Engineer: The target is an FAD/NAD(P)-binding domain-containing protein from the Patescibacteria group.

Target sequence: MLDVAIIGAGAAGLTAALYAKLYQLETICIGDKIGGKLVTAPFIIDYPGIKGISGKDFISTLNAQLTELGVSVMENSVATIAVKEGASTSFTLTTTDQQTYEARAVLLCTGNPNKQSNSRTTRLAKQLNLADKQGLLIINENFMTSRPGIFAAGDCLIYPFSLEQLTTTVASAVQATAYIFEYVKGKHAPIMWGKAAIPRLFVERKSYVIPSGAAEGTCSTDS

Starting nanobody: QVQLQESGGGLVQAGGSLRLTCALSERTISKLSTGWFRQPPGKEREFVASLTGSSDIEHYTDSVKGRFTISRDNAENTLYLQMNSLKTEDTAVYYCAASRVNAVYRLKYYQYWGQGTQVTVSS

Predicted complex (target, then binder):
Amino acid sequence: MLDVAIIGAGAAGLTAALYAKLYQLETICIGDKIGGKLVTAPFIIDYPGIKGISGKDFISTLNAQLTELGVSVMENSVATIAVKEGASTSFTLTTTDQQTYEARAVLLCTGNPNKQSNSRTTRLAKQLNLADKQGLLIINENFMTSRPGIFAAGDCLIYPFSLEQLTTTVASAVQATAYIFEYVKGKHAPIMWGKAAIPRLFVERKSYVIPSGAAEGTCSTDS
Amino acid sequence: QVQLQESGGGLVQAGGSLRLTCALSERTISKLSTGWFRQPPGKEREFVASLTGSSDIEHYTDSVKGRFTISRDNAENTLYLQMNSLKTEDTAVYYCAASRVNAVYRLKYYQYWGQGTQVTVSS
């Protein structure tokens, strides 16, 4: 049983996967294109703290961060999400190639529906009977949709939670992941600030800089 | 199941070029994280290059940047490694690999492996 299944692998989904790992949530991220629409952005000038960067280079850096943390991101499409009633509500996700995953929470990072017919957001919202306005998902202050345990972040959100900006996309993913932690663990997410917020297993590896000739890929193949 | 077969290895003089080819049995190369690894004589298998799924985001180990280029042909379901300005230290068995997850340089996250092809660079 996963703590959270993240649907979408654009900026919102990858950011949520990063934070879910930092929070030590059992997580999968599933999206049909790693980096989403951001991969085609030729030059990003409006992300504070970065002077200028291509969308591909932004995603390349995120890929490296996720890889170093051991985050699993799968290029696939979720066909169905079934609500499983029991002692507590859970969700069964089925991919288009018939793989199944079970999770306590779902995070939808499926993007703006207005640009495409049969968008992922529209299809999943209809399947789950989620409240929307013109296809954009309605959420509460915890980034939860009208269905308990289903959360949303990024450009699938109704105004003012989405402004279709990279900054609000990233921020909403972080916020939603913190509230998913609270939903699953029953306590507030850890306040992460600098080195004190980094999980000890990542810091104690002491392998941020690899000496010459000792690449990460030189370890023995055990699977 | 995904099966992989490398070809294009051989003997080449330093400063020369080779192009490695990896044929995949499954017609979904665009949905797989793919990469090239190598095993130098008497050493462990090490990362060379990778290509993220349908996004074509490239990663390289530092020693091959600017000399090697990873690419793919989705219609032919093949992965390539163009190796230019070859050096004697590039001598190794080269393996192509694939993963259903975004594995980049993490060898243990690659689920499918080829048999390997020998590349020998003579001085």
């Amino acid at each position: 049983m996963l703590d959270v299944a993240i649907i979408g692998a654009g900026a919102a989904g990858l950011t949520a996967a990063l934070y879910a790992k930092l929070y030590q949530l059992e997580t999968i991220c599933i999206g049909d294109k790693i980096g989403g629409k951001l991969v085609t952005a030729p030059f990003i000038i409006d992300y504070p703290g970065i002077k200028g960067i291509s969308g591909k280079d932004f995603i390349s850096t995120l890929n490296a961060q996720l890889t170093e943390l051991g985050v699993s991101v799968m290029e696939n499409s979720v066909a169905t999400i079934a609500v499983k009633e029991g002692a507590s509500t859970s969700f069964t996700l089925t991919t288009t190639d018939q793989q199944t995953y079970e999770a306590r929470a779902v995070l939808l990072c499926t993007g703006n529906p207005n640009k495409q017919s049969n968008s992922r957001t529209t299809r999943l919202a209809k399947q789950l009977n989620l409240a929307d306005k013109q296809g954009l998902l309605i959420i509460n202050e915890n980034f939860m949709t009208s269905r308990p345990g289903i959360f949303a972040a990024g450009d699938c959100l109704i105004y003012p939670f989405s402004l279709e900006q990279l900054t609000t996309t990233v921020a909403s993913a972080v916020q939603a992941t913190a509230y998913i932690f609270e939903y699953v663990k029953g306590k507030h997410a850890p306040i992460m600030w600098g080195k004190a917020a980094i999980p000890r297993l990542f810091v104690e590896r002491k392998s941020y800089v690899i000496p010459s000739g000792a690449a990460e890929g030189t370890c023995s193949t055990d699977s | 199941q995904v099966q992989l077969q490398e070809s294009g290895g051989g003997l080449v003089q330093a400063g020369g070029s080779l192009r490695l080819t990896c044929a995949l049995s499954e017609r979904t190369i665009s949905k797989l994280s793919t990469g090239w690894f190598r095993q130098p004589p008497g050493k462990e298998r090490e990362f060379v290059a990778s290509l993220t799924g349908s996004s074509d985001i490239e990663h390289y180990t530092d020693s091959v940047k600017g000399r090697f280029t990873i690419s793919r042909d989705n219609a032919e379901n093949t992965l390539y490694l163009q190796m230019n300005s070859l050096k004697t230290e590039d001598t190794a068995v080269y393996y192509c690999a694939a993963s259903r997850v975004n594995a980049v340089y993490r060898l243990k996250y690659y689920q499918y492996w080829g048999q390997g092809t020998q590349v020998t660079v003579s001085s």

All structures and outcomes here are computed, not measured.

Numbering sequentially along each chain, does Val104Ala in the binder's CDR3 make predicted binding weaker or tighter?

Analyst: Weaker. The mutation trims a hydrophobic side chain, but neither version settles into a reliable pose, so contacts cannot explain the loss. The starting nanobody remains the parent sequence, our best so far.

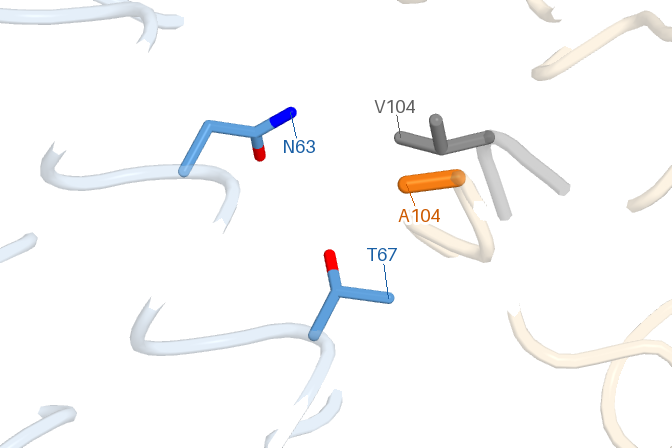
Val104Ala near target Asn63 and Thr67, with the old side chain gray, the new one orange and target residues blue. Here and below, any dashes link polar atoms that lie close in one sampled model; the description keeps to bonds found in a majority of the models.

Engineer: Is Ser55Arg, in CDR2, a predicted upgrade or downgrade?

Analyst: A downgrade. A long, positive side chain replaces a small polar one, again without a trustworthy pose to interpret. We keep serine.

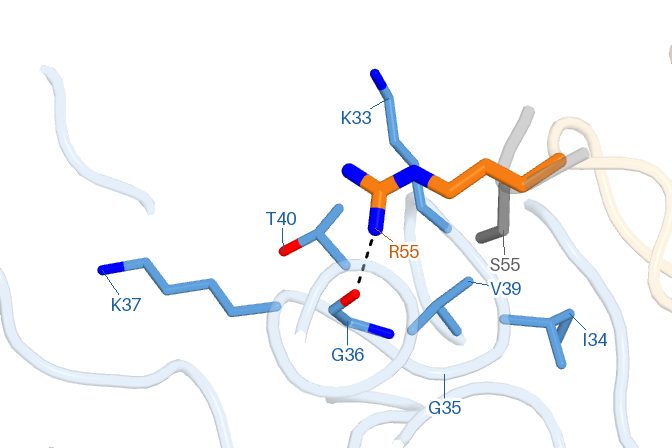
Ser55Arg near target Lys33, Ile34, Gly36 and Val39.

Engineer: Is computed binding lower or higher after Tyr109Arg in CDR3?

Analyst: Much higher, and a credible pose appears. Arg109 lies against target Gly70 and hydrogen-bonds to the backbone of Gly70 and Val71. A slender, flexible side chain may fit this loop better than an aromatic ring. This becomes the parent sequence.

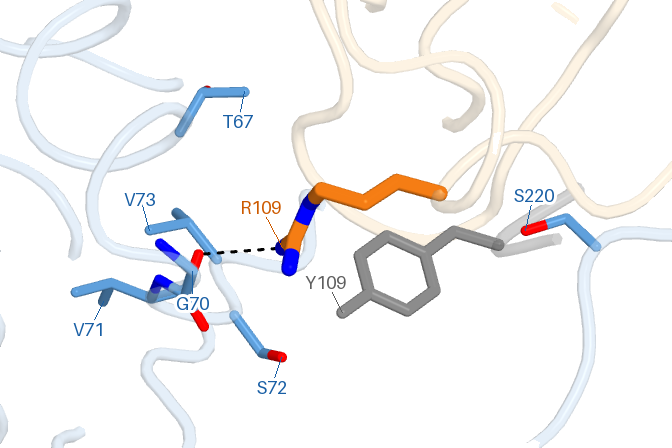
Tyr109Arg beside target Gly70, Val71 and Ser72.

Engineer: Does combining Ser55Gly and Ile57Phe in CDR2 with Tyr105Phe and Tyr110Asp in CDR3 cost us any predicted binding?

Analyst: Yes, a great deal, and the pose becomes uncertain. In the parent sequence, Ser55 touches target Lys33 and bonds to Ile34's backbone, while Ile57 rests on Lys56, Ile59 and Ser60. Tyr105 hydrogen-bonds to target Glu68, which phenylalanine's side chain cannot do, and Tyr110 has no consistent contact. No single mutation can be blamed, and none is kept.

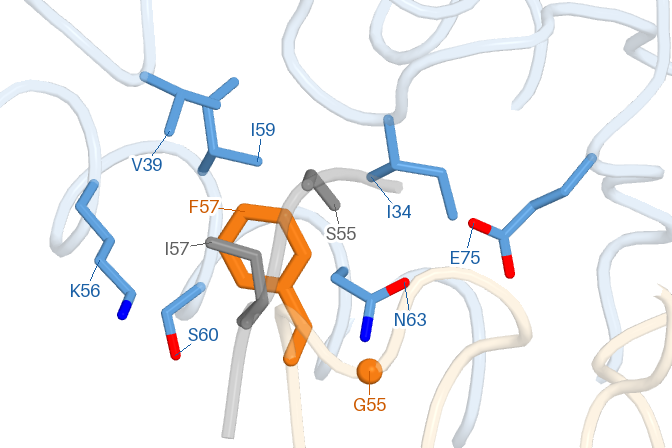
Ile57Phe and Ser55Gly near target Ile34, Val39, Lys56, Ile59 and Ser60.

Engineer: Does Arg106Val in CDR3 do anything to modelled binding?

Analyst: Yes, it strengthens it. Arginine touches target Thr67 and hydrogen-bonds to the backbone of Thr67 and Glu68. Valine gives up those bonds but packs against both residues. Binder Tyr105 also gains packing on Glu68, though Ile57 loses target Lys56. A compact nonpolar group seems to suit this helix surface, and Val106 joins the parent sequence.

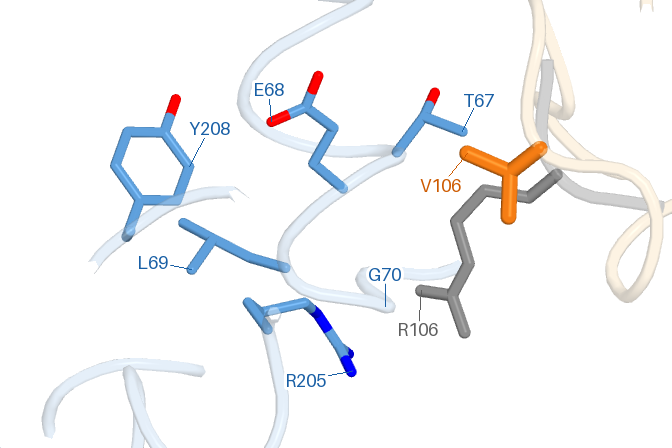
Arg106Val beside target Thr67 and Glu68.

Engineer: With Val106His, is the binder expected to hold less or more tightly?

Analyst: Less tightly. Histidine still touches target Thr67 and Glu68, but the pose shifts and binder Arg109 loses its bond to Gly70's backbone. The larger, polar ring may be harder to accommodate. Valine stays.

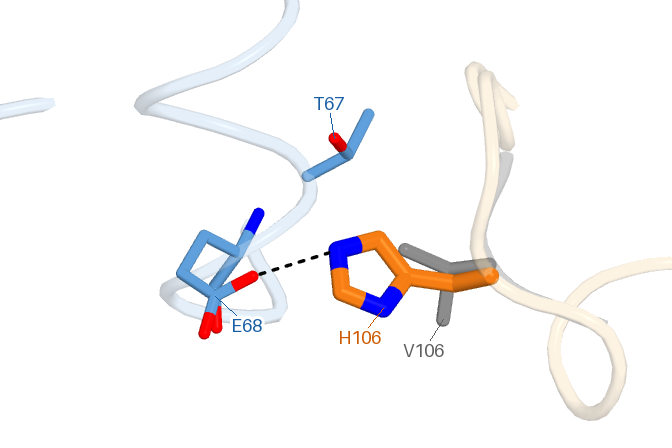
Val106His beside target Thr67 and Glu68.

Engineer: Take Gly53Pro and Ser55Tyr in CDR2 with Asn102Leu and Val104Leu in CDR3. Is that a predicted upgrade or downgrade?

Analyst: An upgrade. Pro53 exchanges glycine's backbone hydrogen bond to target Glu75 for packing on Ile34 and Glu75. Tyr55 covers target Lys33, Ile34, Gly36 and Val39, bonding to the backbone of Gly36 where serine bonded to that of Ile34.

Leu102 gives up asparagine's side-chain bonds to target Thr67, Val71 and Val73. It keeps the backbone-to-backbone bond with Val73 and packs against Ile34, Asn63 and Val73. Leu104 adds target Ala64 to valine's contacts with Asn63 and Thr67.

Elsewhere, binder Ser54 and Asp56 lose hydrogen bonds, while Lys31 and Ile57 gain packing on target Glu75 and Lys56, respectively. Broader nonpolar contact plausibly outweighs the lost bonds, but the credit belongs to the whole set, which enters the parent sequence.

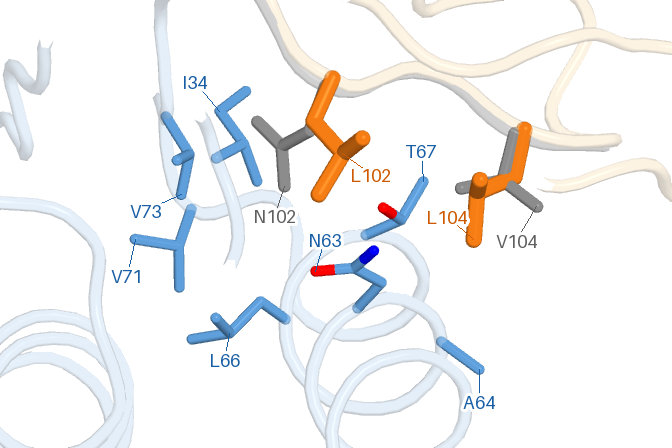
Asn102Leu and Val104Leu near target Ile34, Asn63, Ala64, Thr67 and Val73.

Engineer: Is computed binding lower or higher after Ser54Ile and Tyr55Phe in CDR2, plus Ala103Val and Tyr105Arg in CDR3?

Analyst: Far lower, with no dependable pose. The set removes the hydroxyls of Ser54, Tyr55 and Tyr105, residues that hydrogen-bond to target Glu75, Gly36 and Glu68, respectively. It also enlarges Ala103, which only grazes Thr67. Any of these could matter, and all are discarded.

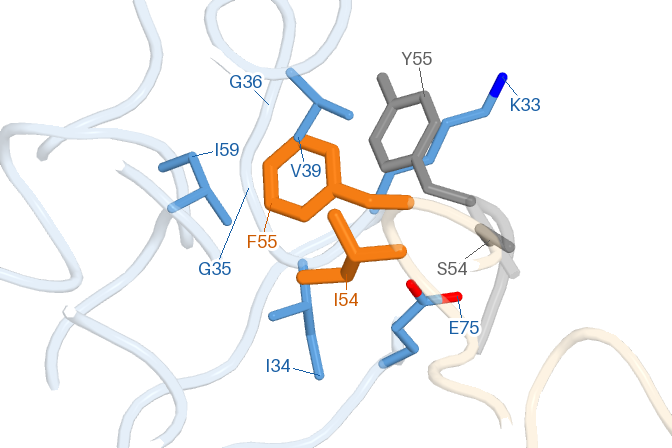
Tyr55Phe and Ser54Ile, laid onto the earlier design's pose, near target Lys33, Gly36, Val39 and Glu75.

Engineer: Does Ile57Glu in CDR2 cost us anything in the prediction?

Analyst: Yes, binding is lost. Glutamate hydrogen-bonds to target Ser60 but gives up isoleucine's packing on Lys56. Binder Tyr55 loses its Lys33 contact and Gly36 bond, and Lys31 its packing on Glu75. Despite its charge, target Lys56 may serve mainly as a hydrocarbon surface. Isoleucine stays.

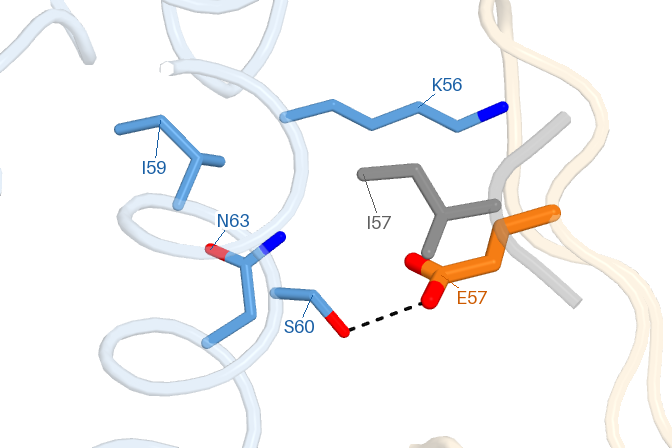
Ile57Glu near target Lys56, Ile59 and Ser60.

Engineer: Does Thr52Asp in CDR2 affect modelled binding at all?

Analyst: Yes, it weakens it. Either residue only brushes target Asn63, so the effect may be indirect. Binder Ser54 gains hydrogen bonds to Ile34 and Glu75, but Pro53 loses packing on Glu75, and Tyr55 on Ile34 and Gly36. We keep threonine.

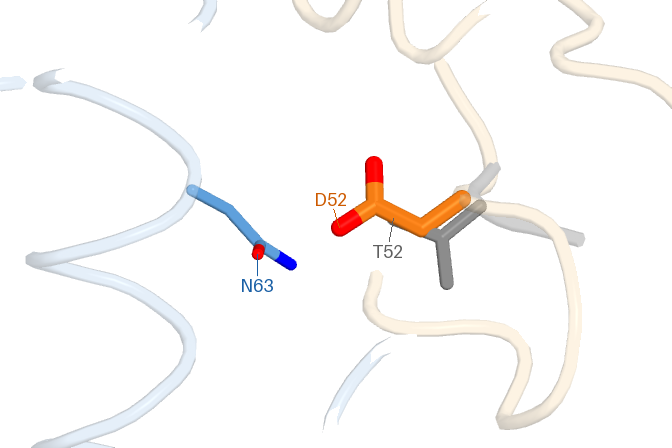
Thr52Asp near target Asn63, with the old binder laid onto the new pose.

Engineer: Is the Arg109Met design in CDR3 expected to bind less or more tightly?

Analyst: About equally. Methionine still lies against target Gly70 but lacks arginine's bonds to the backbone. Binder Val101 and Val106 gain packing on Val73 and Glu68, respectively, while His59 loses its bond to Ser60. Arginine's charge and bonds thus look dispensable, and the long, flexible shape may matter more. The parent sequence keeps arginine.

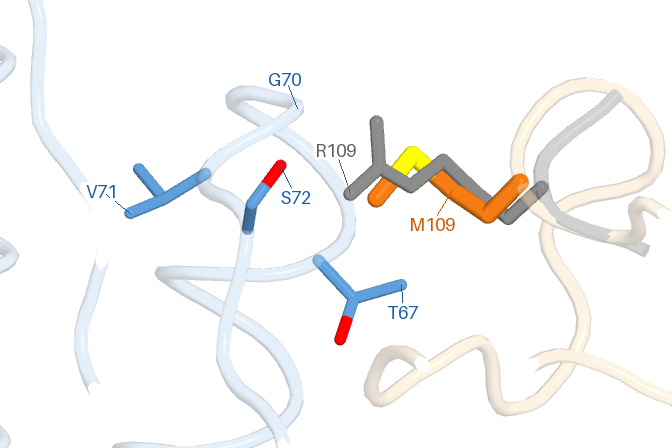
Arg109Met beside target Gly70 and Val71.

Engineer: Is Ala103Thr in CDR3 an upgrade or a downgrade, as predicted?

Analyst: A large downgrade. Both residues scarcely reach target Thr67. Binder Ser54 gains a backbone bond to Glu75 and Lys31 loses its packing there, which hardly explains the size of the drop. The loop may tolerate branching poorly here. Alanine stays.

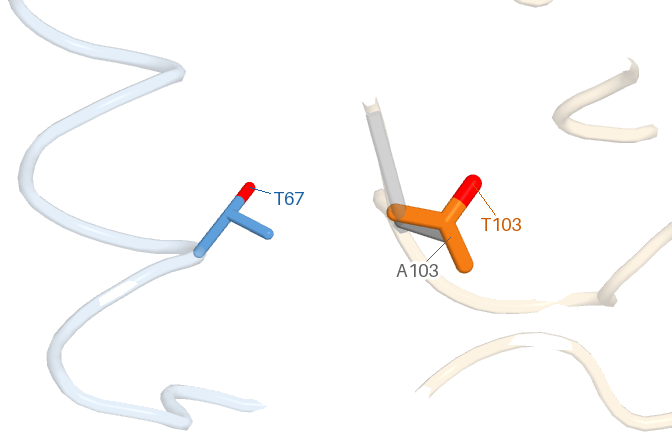
Ala103Thr near target Thr67.

Engineer: Is computed binding lower or higher after Pro53Leu in CDR2?

Analyst: Much lower. Leucine keeps contact with target Glu75 but loses Ile34. Binder Tyr55 also comes off Ile34 and Gly36, and Lys31 stops packing on Glu75. New bonds from Ser54 to Glu75 and from Arg109 to Ser72 do not compensate. Proline probably helps shape the loop, and we keep it.

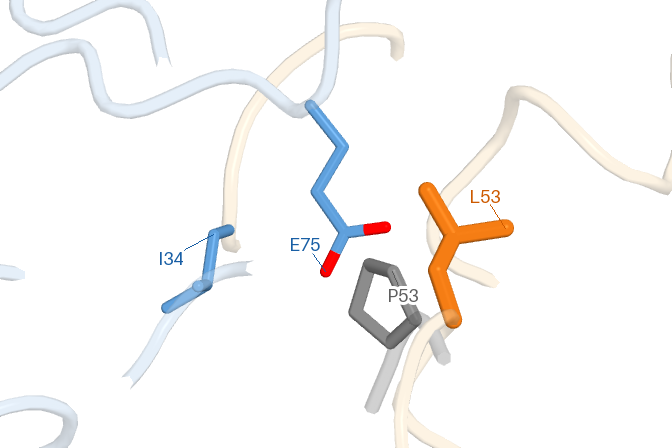
Pro53Leu beside target Ile34 and Glu75.

Engineer: Does Leu102Tyr in CDR3 carry any predicted cost?

Analyst: Yes, a heavy one. Tyrosine retains the contacts with target Ile34, Asn63 and Val73, including the backbone bond. However, the pose shifts, and binder Tyr55 loses packing on Ile34 and Gly36, as does Lys31 on Glu75. The ring is probably too bulky for this site. Leucine stays.

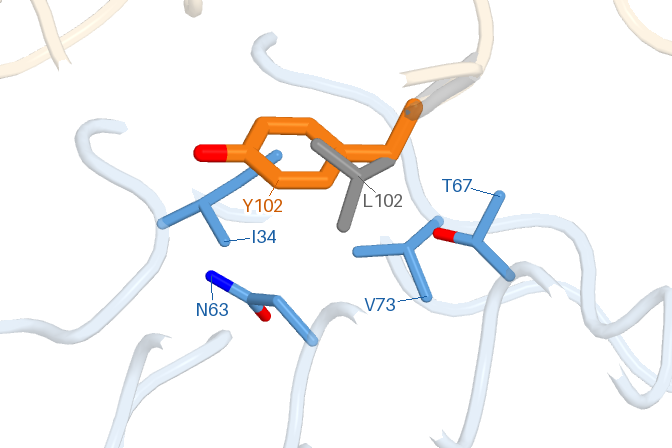
Leu102Tyr among target Ile34, Asn63, Thr67 and Val73, with the old binder laid onto the new pose.

Engineer: Which design is best overall?

Analyst: The one carrying Gly53Pro, Ser55Tyr, Asn102Leu, Val104Leu, Arg106Val and Tyr109Arg. It is predicted to bind far better than the start, with moderate confidence in its interface.

Final sequence: QVQLQESGGGLVQAGGSLRLTCALSERTISKLSTGWFRQPPGKEREFVASLTPSYDIEHYTDSVKGRFTISRDNAENTLYLQMNSLKTEDTAVYYCAASRVLALYVLKRYQYWGQGTQVTVSS

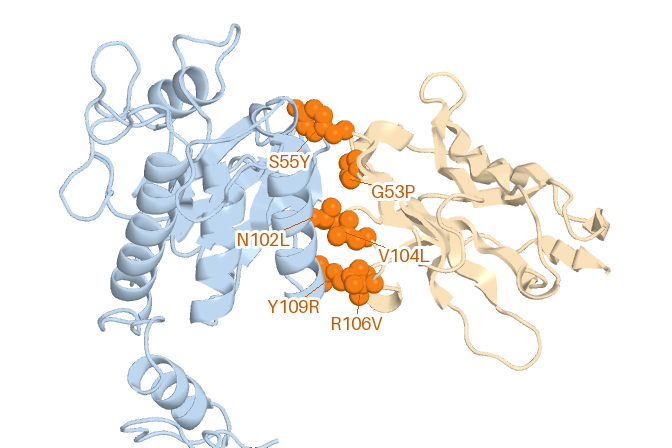
The final complex, with the target pale blue, the binder pale orange and side chains that differ from the start as orange spheres.

Engineer: What does this target want from a binder?

Analyst: The predictions favor close packing from CDR2 and CDR3. In CDR3, that means a medium aliphatic residue at 102, against target Ile34 and Val73, and a small one at 103. Compact nonpolar Val106 suits target Thr67, and a long, flexible residue at 109 suits Gly70.

In CDR2, they favor proline at 53 against target Ile34 and Glu75, and a hydrophobic residue at 57 against Lys56. Tyr55 over the target's Lys33 to Gly36 loop and Leu104 against its helix add coverage, although their individual contributions are unresolved. Polar support comes from binder Lys31's salt bridge and Ser54's hydrogen bond to Glu75, and from Tyr105's bond to Glu68.

The predictions argue against acids at 52 or 57, leucine at 53, tyrosine at 102 or 109, threonine at 103, and histidine or arginine at 106. Above all, they disfavor trading away packing around target Ile34 for new hydrogen bonds.